A minibinder against tRNA(adenine(34)) deaminase

A lone aromatic residue, a tyrosine on a strand, marked this site on the tRNA(adenine(34)) deaminase of a Gammaproteobacteria bacterium. Beside it lay a helix bearing leucines and lysines. Every structure and every effect on binding described here was computed rather than measured.

Target sequence: MNNDFYMEKCIKLAKLGMSLGEVPVGAAIIIDNKIISESYSSSIMLNDPTAHAEIIAIRNASKAVNNYRILNSFLYTTLEPCIMCLGAISEARIKKIIYGAKSEDNIELSDKILILKKHFKLDHIPEIIGGIREDECSALLKGFFSKKR

Starting minibinder, 86 residues: NEELKKEIKKFIKIFKEYLKEFSGEDAEDIQDMIEVLELALEWLEKGRLSDREAALVIKAAKKFLKYLKKKRKKMKKKKKKKGKKN

This is the structural model for those sequences.
Amino acid sequence: MNNDFYMEKCIKLAKLGMSLGEVPVGAAIIIDNKIISESYSSSIMLNDPTAHAEIIAIRNASKAVNNYRILNSFLYTTLEPCIMCLGAISEARIKKIIYGAKSEDNIELSDKILILKKHFKLDHIPEIIGGIREDECSALLKGFFSKKR
Amino acid sequence: NEELKKEIKKFIKIFKEYLKEFSGEDAEDIQDMIEVLELALEWLEKGRLSDREAALVIKAAKKFLKYLKKKRKKMKKKKKKKGKKN
């Protein structure tokens, strides 16, 4: 498993999205060490509040495998998935989430997922790995939201 | 589409030359722009990037080049002042 390699690709995608005026989040879906889909956030360009990098990656991977369930898949993303994306990840049966930067709340992603399971009948729980290239992923977001370029 | 590819290739060459003249955060930003342009070119060749998206990347590259030209001019003025103190 080459988490650093796939996160590096997501970081490059996040930077491409940033050059287009988007929040710098990149994502990729991998099955059997093969990239099935790659994406960056496109919410501003598409006027679509659901067009997060993760959602686009899921949609494209589902088309590529001809199935709305993407079995034995790993989702890489530069930022901890939000509640919308966690729902989509569960529906897609994604096996593992690998993310870079944590959200700035005080709640662990594992705790958020348990809340969703308990109260919203989230019946698929992905494995979680965070902190991959964390400082670099965090720096992209800070740069975007500050006056620096 | 061929014109967009040519323009992206042109900016890659320009930024590789500018990279030789800068250090620190500016050099990092130039490297980032080169990587963005290289990825954009790859995706444009593969039909994964729209002409509109390619045009936006080129616009970002033009804006960044204008910033770098201003900064290089400032750097040359400082070098010229140091050379004249003798």

In the starting model, helix 2 of the binder lay against that target helix. Binder Asp32 formed a salt bridge with target Lys15, Val36 rested on target Lys15 and Leu16, Leu39 on target Lys12, Leu13 and Leu16, and Trp43 on target Leu13, Glu38 and Tyr40. Arg48, in the binder's next loop, paired with target Glu38. From binder helix 3, Glu53 hydrogen-bonded to target Tyr40 and touched target Leu20 and Met45, while Leu56 and Val57 also met Leu20. All substitutions below were in the binder.

The first mutant combined F15H, D32N, V36A and K73A. Asp32 and Val36 had both leaned on target Lys15, whereas Phe15 in helix 1 and Lys73 in helix 3 had no lasting contact with the target. Predicted affinity increased, and all four substitutions were carried forward as the best design so far. Asn32 hydrogen-bonded to target Lys15 and reached Met18, and Ala36 only grazed the target helix. Elsewhere, binder Glu35 gained a salt bridge to target Lys15 and binder Asp29 one to target Lys147, while binder Glu53 left target Leu20. A smaller residue at 36 may have let helix 2 settle differently, but no single substitution could be credited.

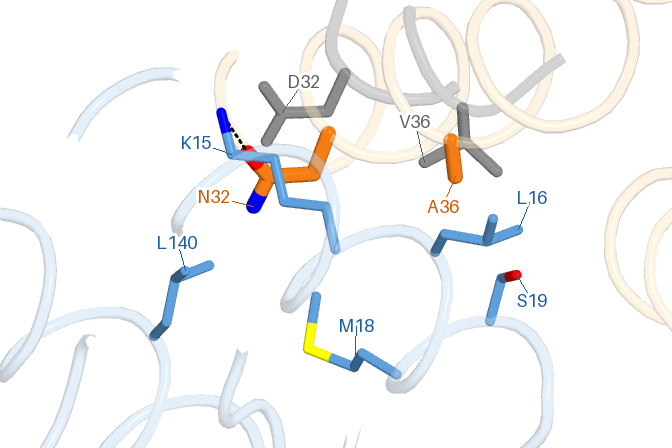
D32N and V36A, with old side chains in gray, new ones in orange, and target Lys15, Leu16, Met18, Ser19 and Leu140 in blue. In every panel, a dashed line is a polar contact in that particular model; the text counts only contacts that most of the models share.

W43F replaced the helix 2 tryptophan that spanned target Leu13, Glu38 and Tyr40. Predicted affinity was essentially unchanged, and the tryptophan was kept. Phe43 held on to target Leu13 and met Leu16 instead of the strand residues, so one patch of packing probably made up for another.

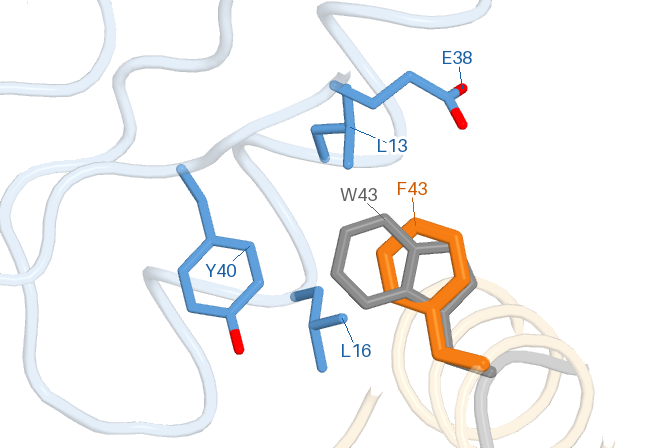
W43F among target Leu13, Leu16, Glu38 and Tyr40.

E35Y, A36V, L39W and W43K were made together along helix 2. Glu35 had paired with target Lys15, Ala36 had skimmed the same helix, and Leu39 and Trp43 had shared target Leu13. The mutant was predicted to diminish binding greatly, and it could not be placed reliably on the target. Extra bulk at 39 and a charge at 43 may both have suited the leucine surface poorly, though their effects were not separated.

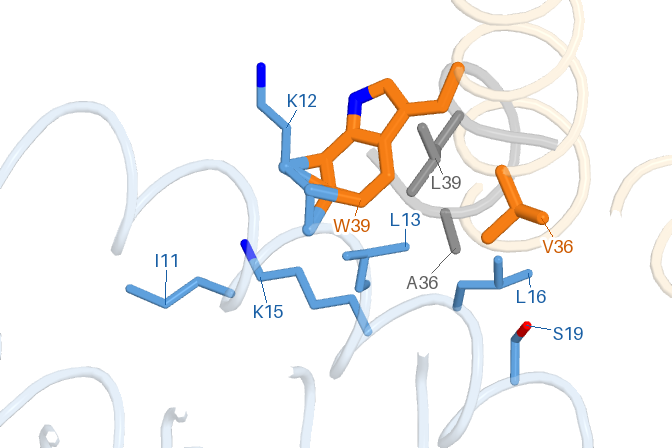
L39W and A36V near target Lys12, Leu13, Lys15 and Leu16.

The next mutant carried E35Q, L39M, R48L and E53S. Glu35 and Arg48 had formed salt bridges with target Lys15 and Glu38, Leu39 had sat against the target helix, and Glu53 had hydrogen-bonded to target Tyr40. Predicted affinity decreased sharply, leaving no dependable model of the complex. Removing several charged partners at once plausibly cost the binder the interactions that oriented it.

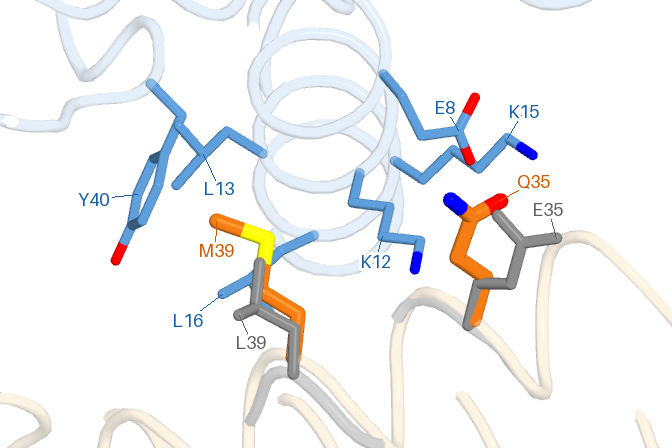
L39M and E35Q, overlaid on the earlier design's pose, with target Glu8, Lys12, Leu13, Lys15 and Leu16.

A36I enlarged the helix 2 alanine that lightly brushed target Lys15, Leu16 and Ser19. This was predicted to diminish binding. Ile36 pressed against all of them, and helix 3 gained contacts with target Leu20 and Met45, but binder Asp29 lost its salt bridge to target Lys147 and binder Glu35 its packing against target Lys15. The branched side chain seemed to act as a wedge, adding local contact while shifting the rest of helix 2.

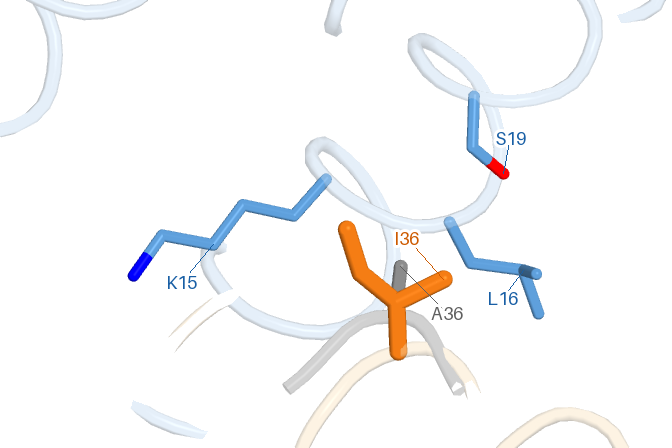
A36I facing target Lys15, Leu16 and Ser19.

Another mutant brought together E25D, D29N, L49M and E53D. On helix 2, Glu25 had just reached target Lys147 and Asp29 had paired with it; loop residue Leu49 had grazed target Tyr40, the hydrogen-bond partner of binder Glu53. Predicted affinity decreased. Asp25 made no lasting contact, Asn29 offered Lys147 only a hydrogen bond, and the shorter Asp53 no longer bonded to Tyr40. Met49 found target Leu16, but binder Leu56 came off target Leu20. The weaker polar links were a likely cause.

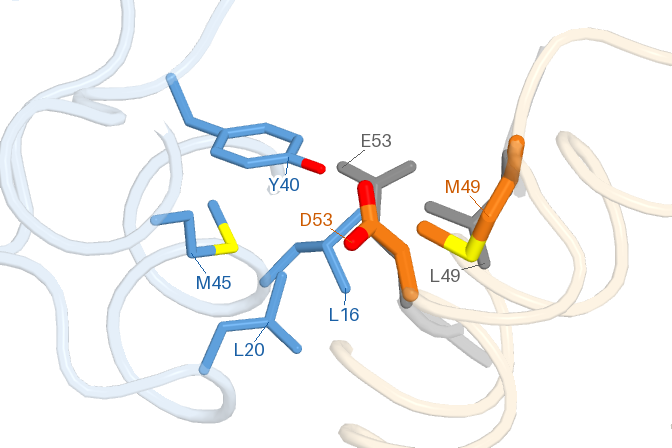
E53D and L49M with target Leu16, Leu20, Tyr40 and Met45.

N32S shortened the helix 2 asparagine that hydrogen-bonded to target Lys15 and lay against both it and Met18. The result was a decrease in predicted affinity. Ser32 still touched Lys15 but had neither the hydrogen bond nor the Met18 contact, suggesting that the position needed reach as well as polarity.

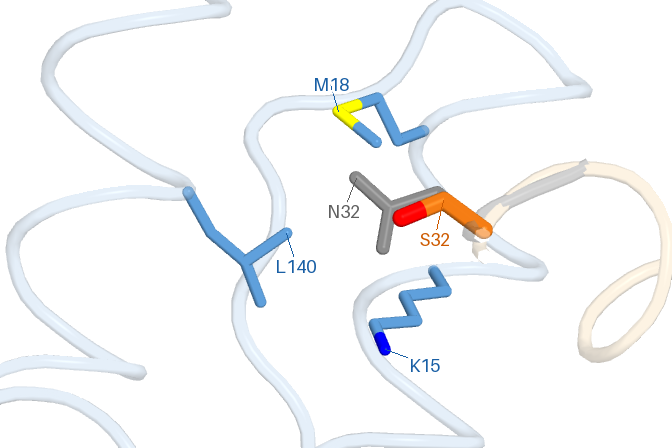
N32S beside target Lys15, Met18 and Leu140.

L39F, A40G, L49I and L56F altered a set of nonpolar binder residues. Leu39 had covered target Lys12, Leu13 and Leu16, and Leu56 target Leu20, while Ala40 and Leu49 had made glancing contact with target Leu16 and Tyr40, respectively. Predicted affinity decreased steeply, and the binder's position became uncertain. Rigid rings may have fitted poorly where leucines had been, and glycine tends to destabilize a helix.

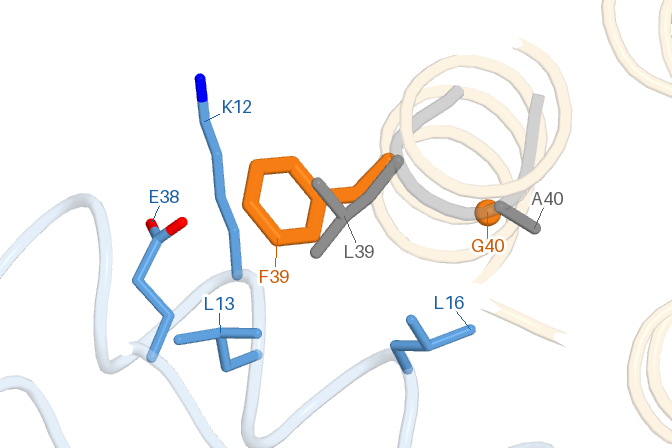
L39F and A40G near target Lys12, Leu13, Leu16 and Glu38.

A36Q, R48K, E53M and V57Q followed. Ala36 had sat close to the target helix, Arg48 had paired with target Glu38, Glu53 had bonded to target Tyr40, and Val57 had rested on target Leu20. The combination was predicted to diminish binding severely, with no trustworthy bound arrangement. Methionine could not reproduce a carboxylate's hydrogen bonding, and the glutamines put longer, polar groups beside target leucines; any of these may have contributed.

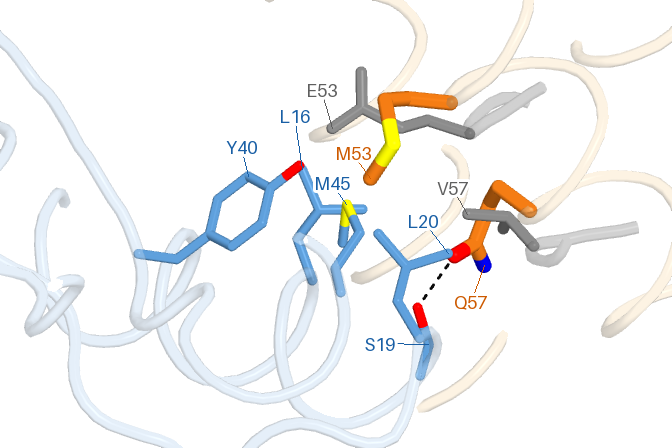
E53M and V57Q with target Leu16, Ser19, Leu20, Tyr40 and Met45.

E53L changed only the helix 3 glutamate that hydrogen-bonded to target Tyr40. A large decrease in predicted affinity followed, and the complex was no longer modelled with confidence. Because leucine cannot accept a hydrogen bond from the tyrosine hydroxyl, the result suggested that this polar link helped to anchor helix 3.

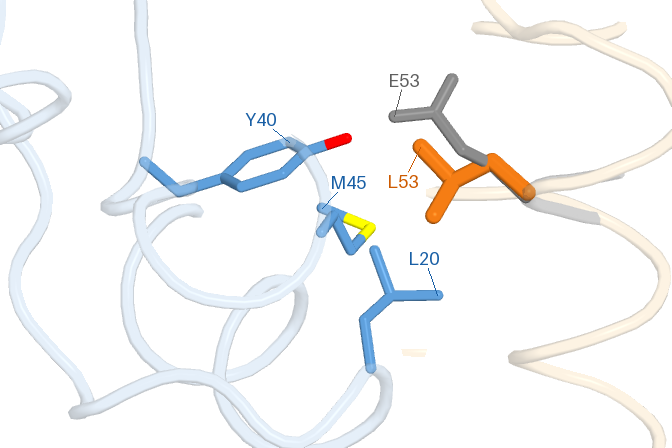
E53L, superposed on the earlier design's pose, with target Leu20, Tyr40 and Met45.

A further mutant combined E35A, L39F, V57K and A60V. Glu35 had bridged to target Lys15 despite the nearby negative charge of target Glu8. Leu39 and Val57 had covered target leucines, and Ala60 in helix 3 had scarcely reached target Ser19. Predicted affinity decreased greatly, and no reliable contacts could be read. The lost salt bridge, a ring at 39 and a lysine facing target Leu20 were all possible reasons.

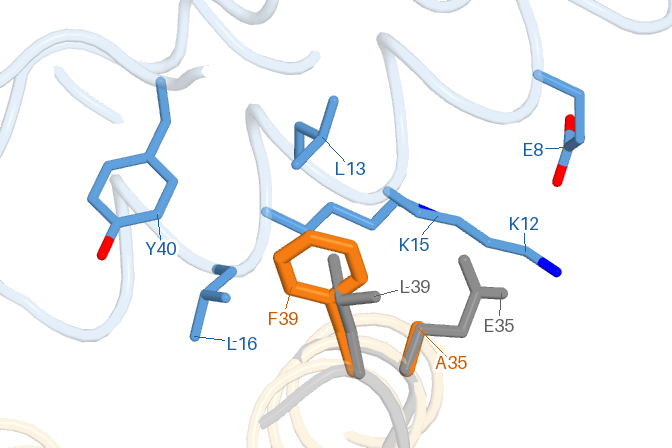
L39F and E35A, placed on the earlier design's pose, with target Glu8, Lys12, Leu13, Lys15 and Leu16.

E25M, E35V, E53Q and A60L replaced the glutamates that had grazed target Lys147, paired with target Lys15 and bonded to target Tyr40, along with the alanine near target Ser19. Together they were predicted to diminish binding. Gln53 kept the Tyr40 hydrogen bond and touched target Met45, Val35 lay on target Lys12 and Lys15, Leu60 met target Leu20, and Met25 had no stable partner. The added packing perhaps failed to repay the loss of negative charge facing the target's lysines.

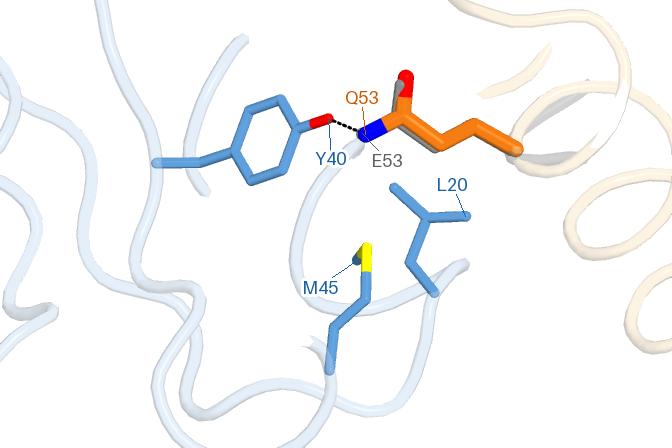
E53Q beside target Leu20, Tyr40 and Met45.

W43H put histidine in place of the tryptophan lying across target Leu13, Glu38 and Tyr40. Predicted affinity decreased by a wide margin. His43 made only faint contact with Leu13 and Glu38. Since phenylalanine had been tolerated, the position appeared to need a hydrophobic ring, and the imidazole was probably too small and polar.

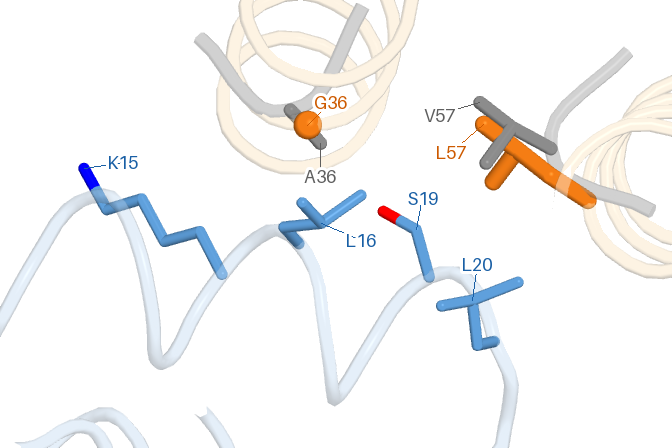
W43H with target Leu13, Glu38 and Tyr40.

A36G, R48M, V57L and A60M were tried as a group. The alanines had lightly touched the target helix, Arg48 had formed the salt bridge to target Glu38, and Val57 had met target Leu20. This mutant was predicted to diminish binding strongly, and its placement on the target was unresolved. Losing the salt bridge and loosening helix 2 with glycine were plausible causes, as was crowding along helix 3.

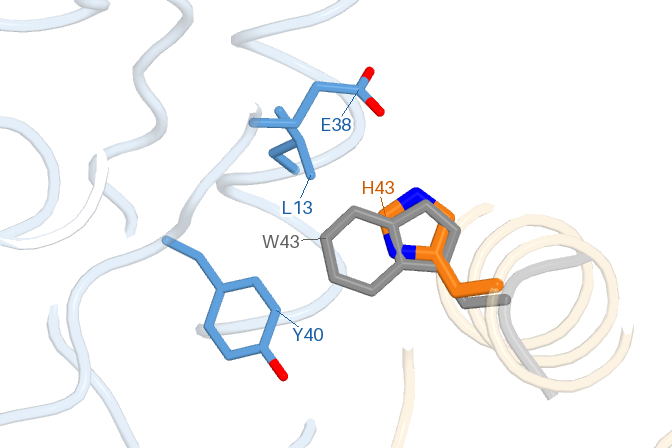
V57L and A36G near target Lys15, Leu16, Ser19 and Leu20.

A36Q was then made alone, at the alanine skimming target Lys15, Leu16 and Ser19. Predicted affinity decreased sharply, with no well-defined complex. As with isoleucine, there was probably too little room between the helices, and glutamine would also have brought an amide against Leu16. This substitution could have been enough to explain the earlier combination that contained it.

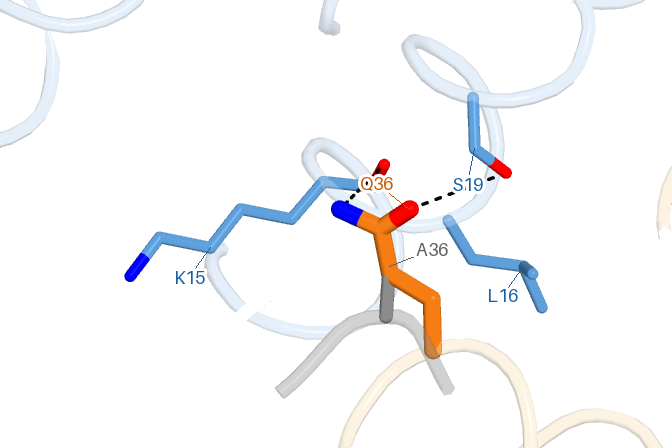
A36Q facing target Lys15, Leu16 and Ser19.

L49V trimmed the loop leucine that only brushed target Tyr40. It was predicted to diminish binding greatly, and the binder had no clear position on the target. So slight a contact did not explain the result; Leu49 may instead have supported the binder's own turn between helices 2 and 3.

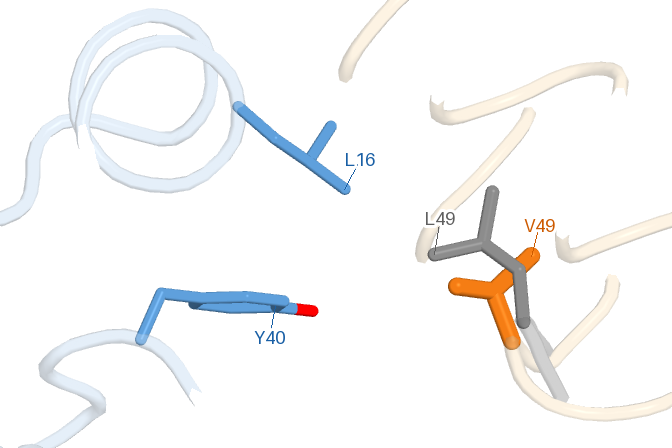
L49V with target Leu16 and Tyr40.

A60N placed an amide on helix 3, where alanine had just reached target Ser19. The substitution was predicted to boost binding and was carried forward. Asn60 hydrogen-bonded to the backbone of Ser19, near the end of the target helix. Backbone carbonyls at a helix end often lack partners, which may be why a short polar side chain suited this spot.

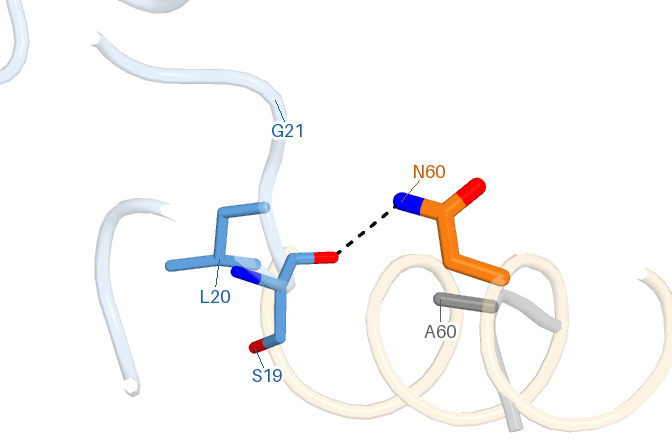
A60N beside target Ser19, Leu20 and Gly21.

The best design overall carried F15H, D32N, V36A, A60N and K73A, and its predicted affinity was far higher than that of the start, with a confidently modelled interface.

Final sequence: NEELKKEIKKFIKIHKEYLKEFSGEDAEDIQNMIEALELALEWLEKGRLSDREAALVIKNAKKFLKYLKKKRAKMKKKKKKKGKKN

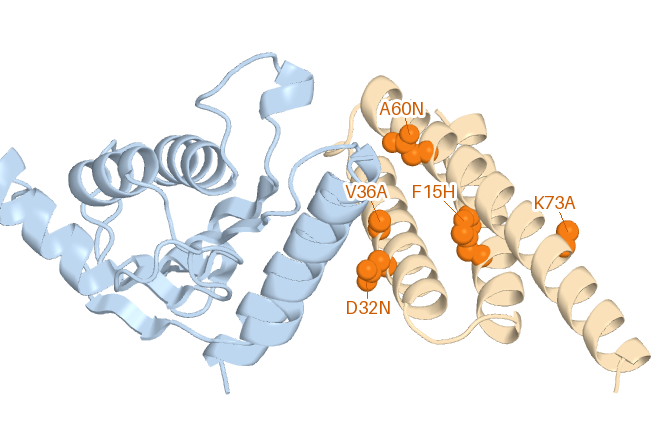
The whole final complex, with the target in pale blue, the binder in pale orange, and side chains that differ from the start as orange spheres.

The predictions favored a binder that covered target Leu13, Leu16 and Leu20 with hydrophobic side chains: Leu39 and a tryptophan or phenylalanine at 43 on helix 2, and Leu56 and Val57 on helix 3. Binder Met33 added contact with target Ser19, and alanine suited the close approach at 36. Around this core, they favored hydrogen bonds from binder Asn32 to target Lys15, Glu53 to target Tyr40 and Asn60 to the backbone of target Ser19. Salt bridges joined binder Asp29, Glu35 and Arg48 to target Lys147, Lys15 and Glu38, respectively. Those charged binder positions, like 39, 56 and 57, were only changed in combination, so their individual requirements were less certain.

The clearest things to avoid in the binder were isoleucine or glutamine at 36, a small polar ring at 43, a shorter side chain at 32, valine at 49 and a nonpolar residue at 53. Added bulk that made new contacts was not favored when it came with the loss of a salt bridge.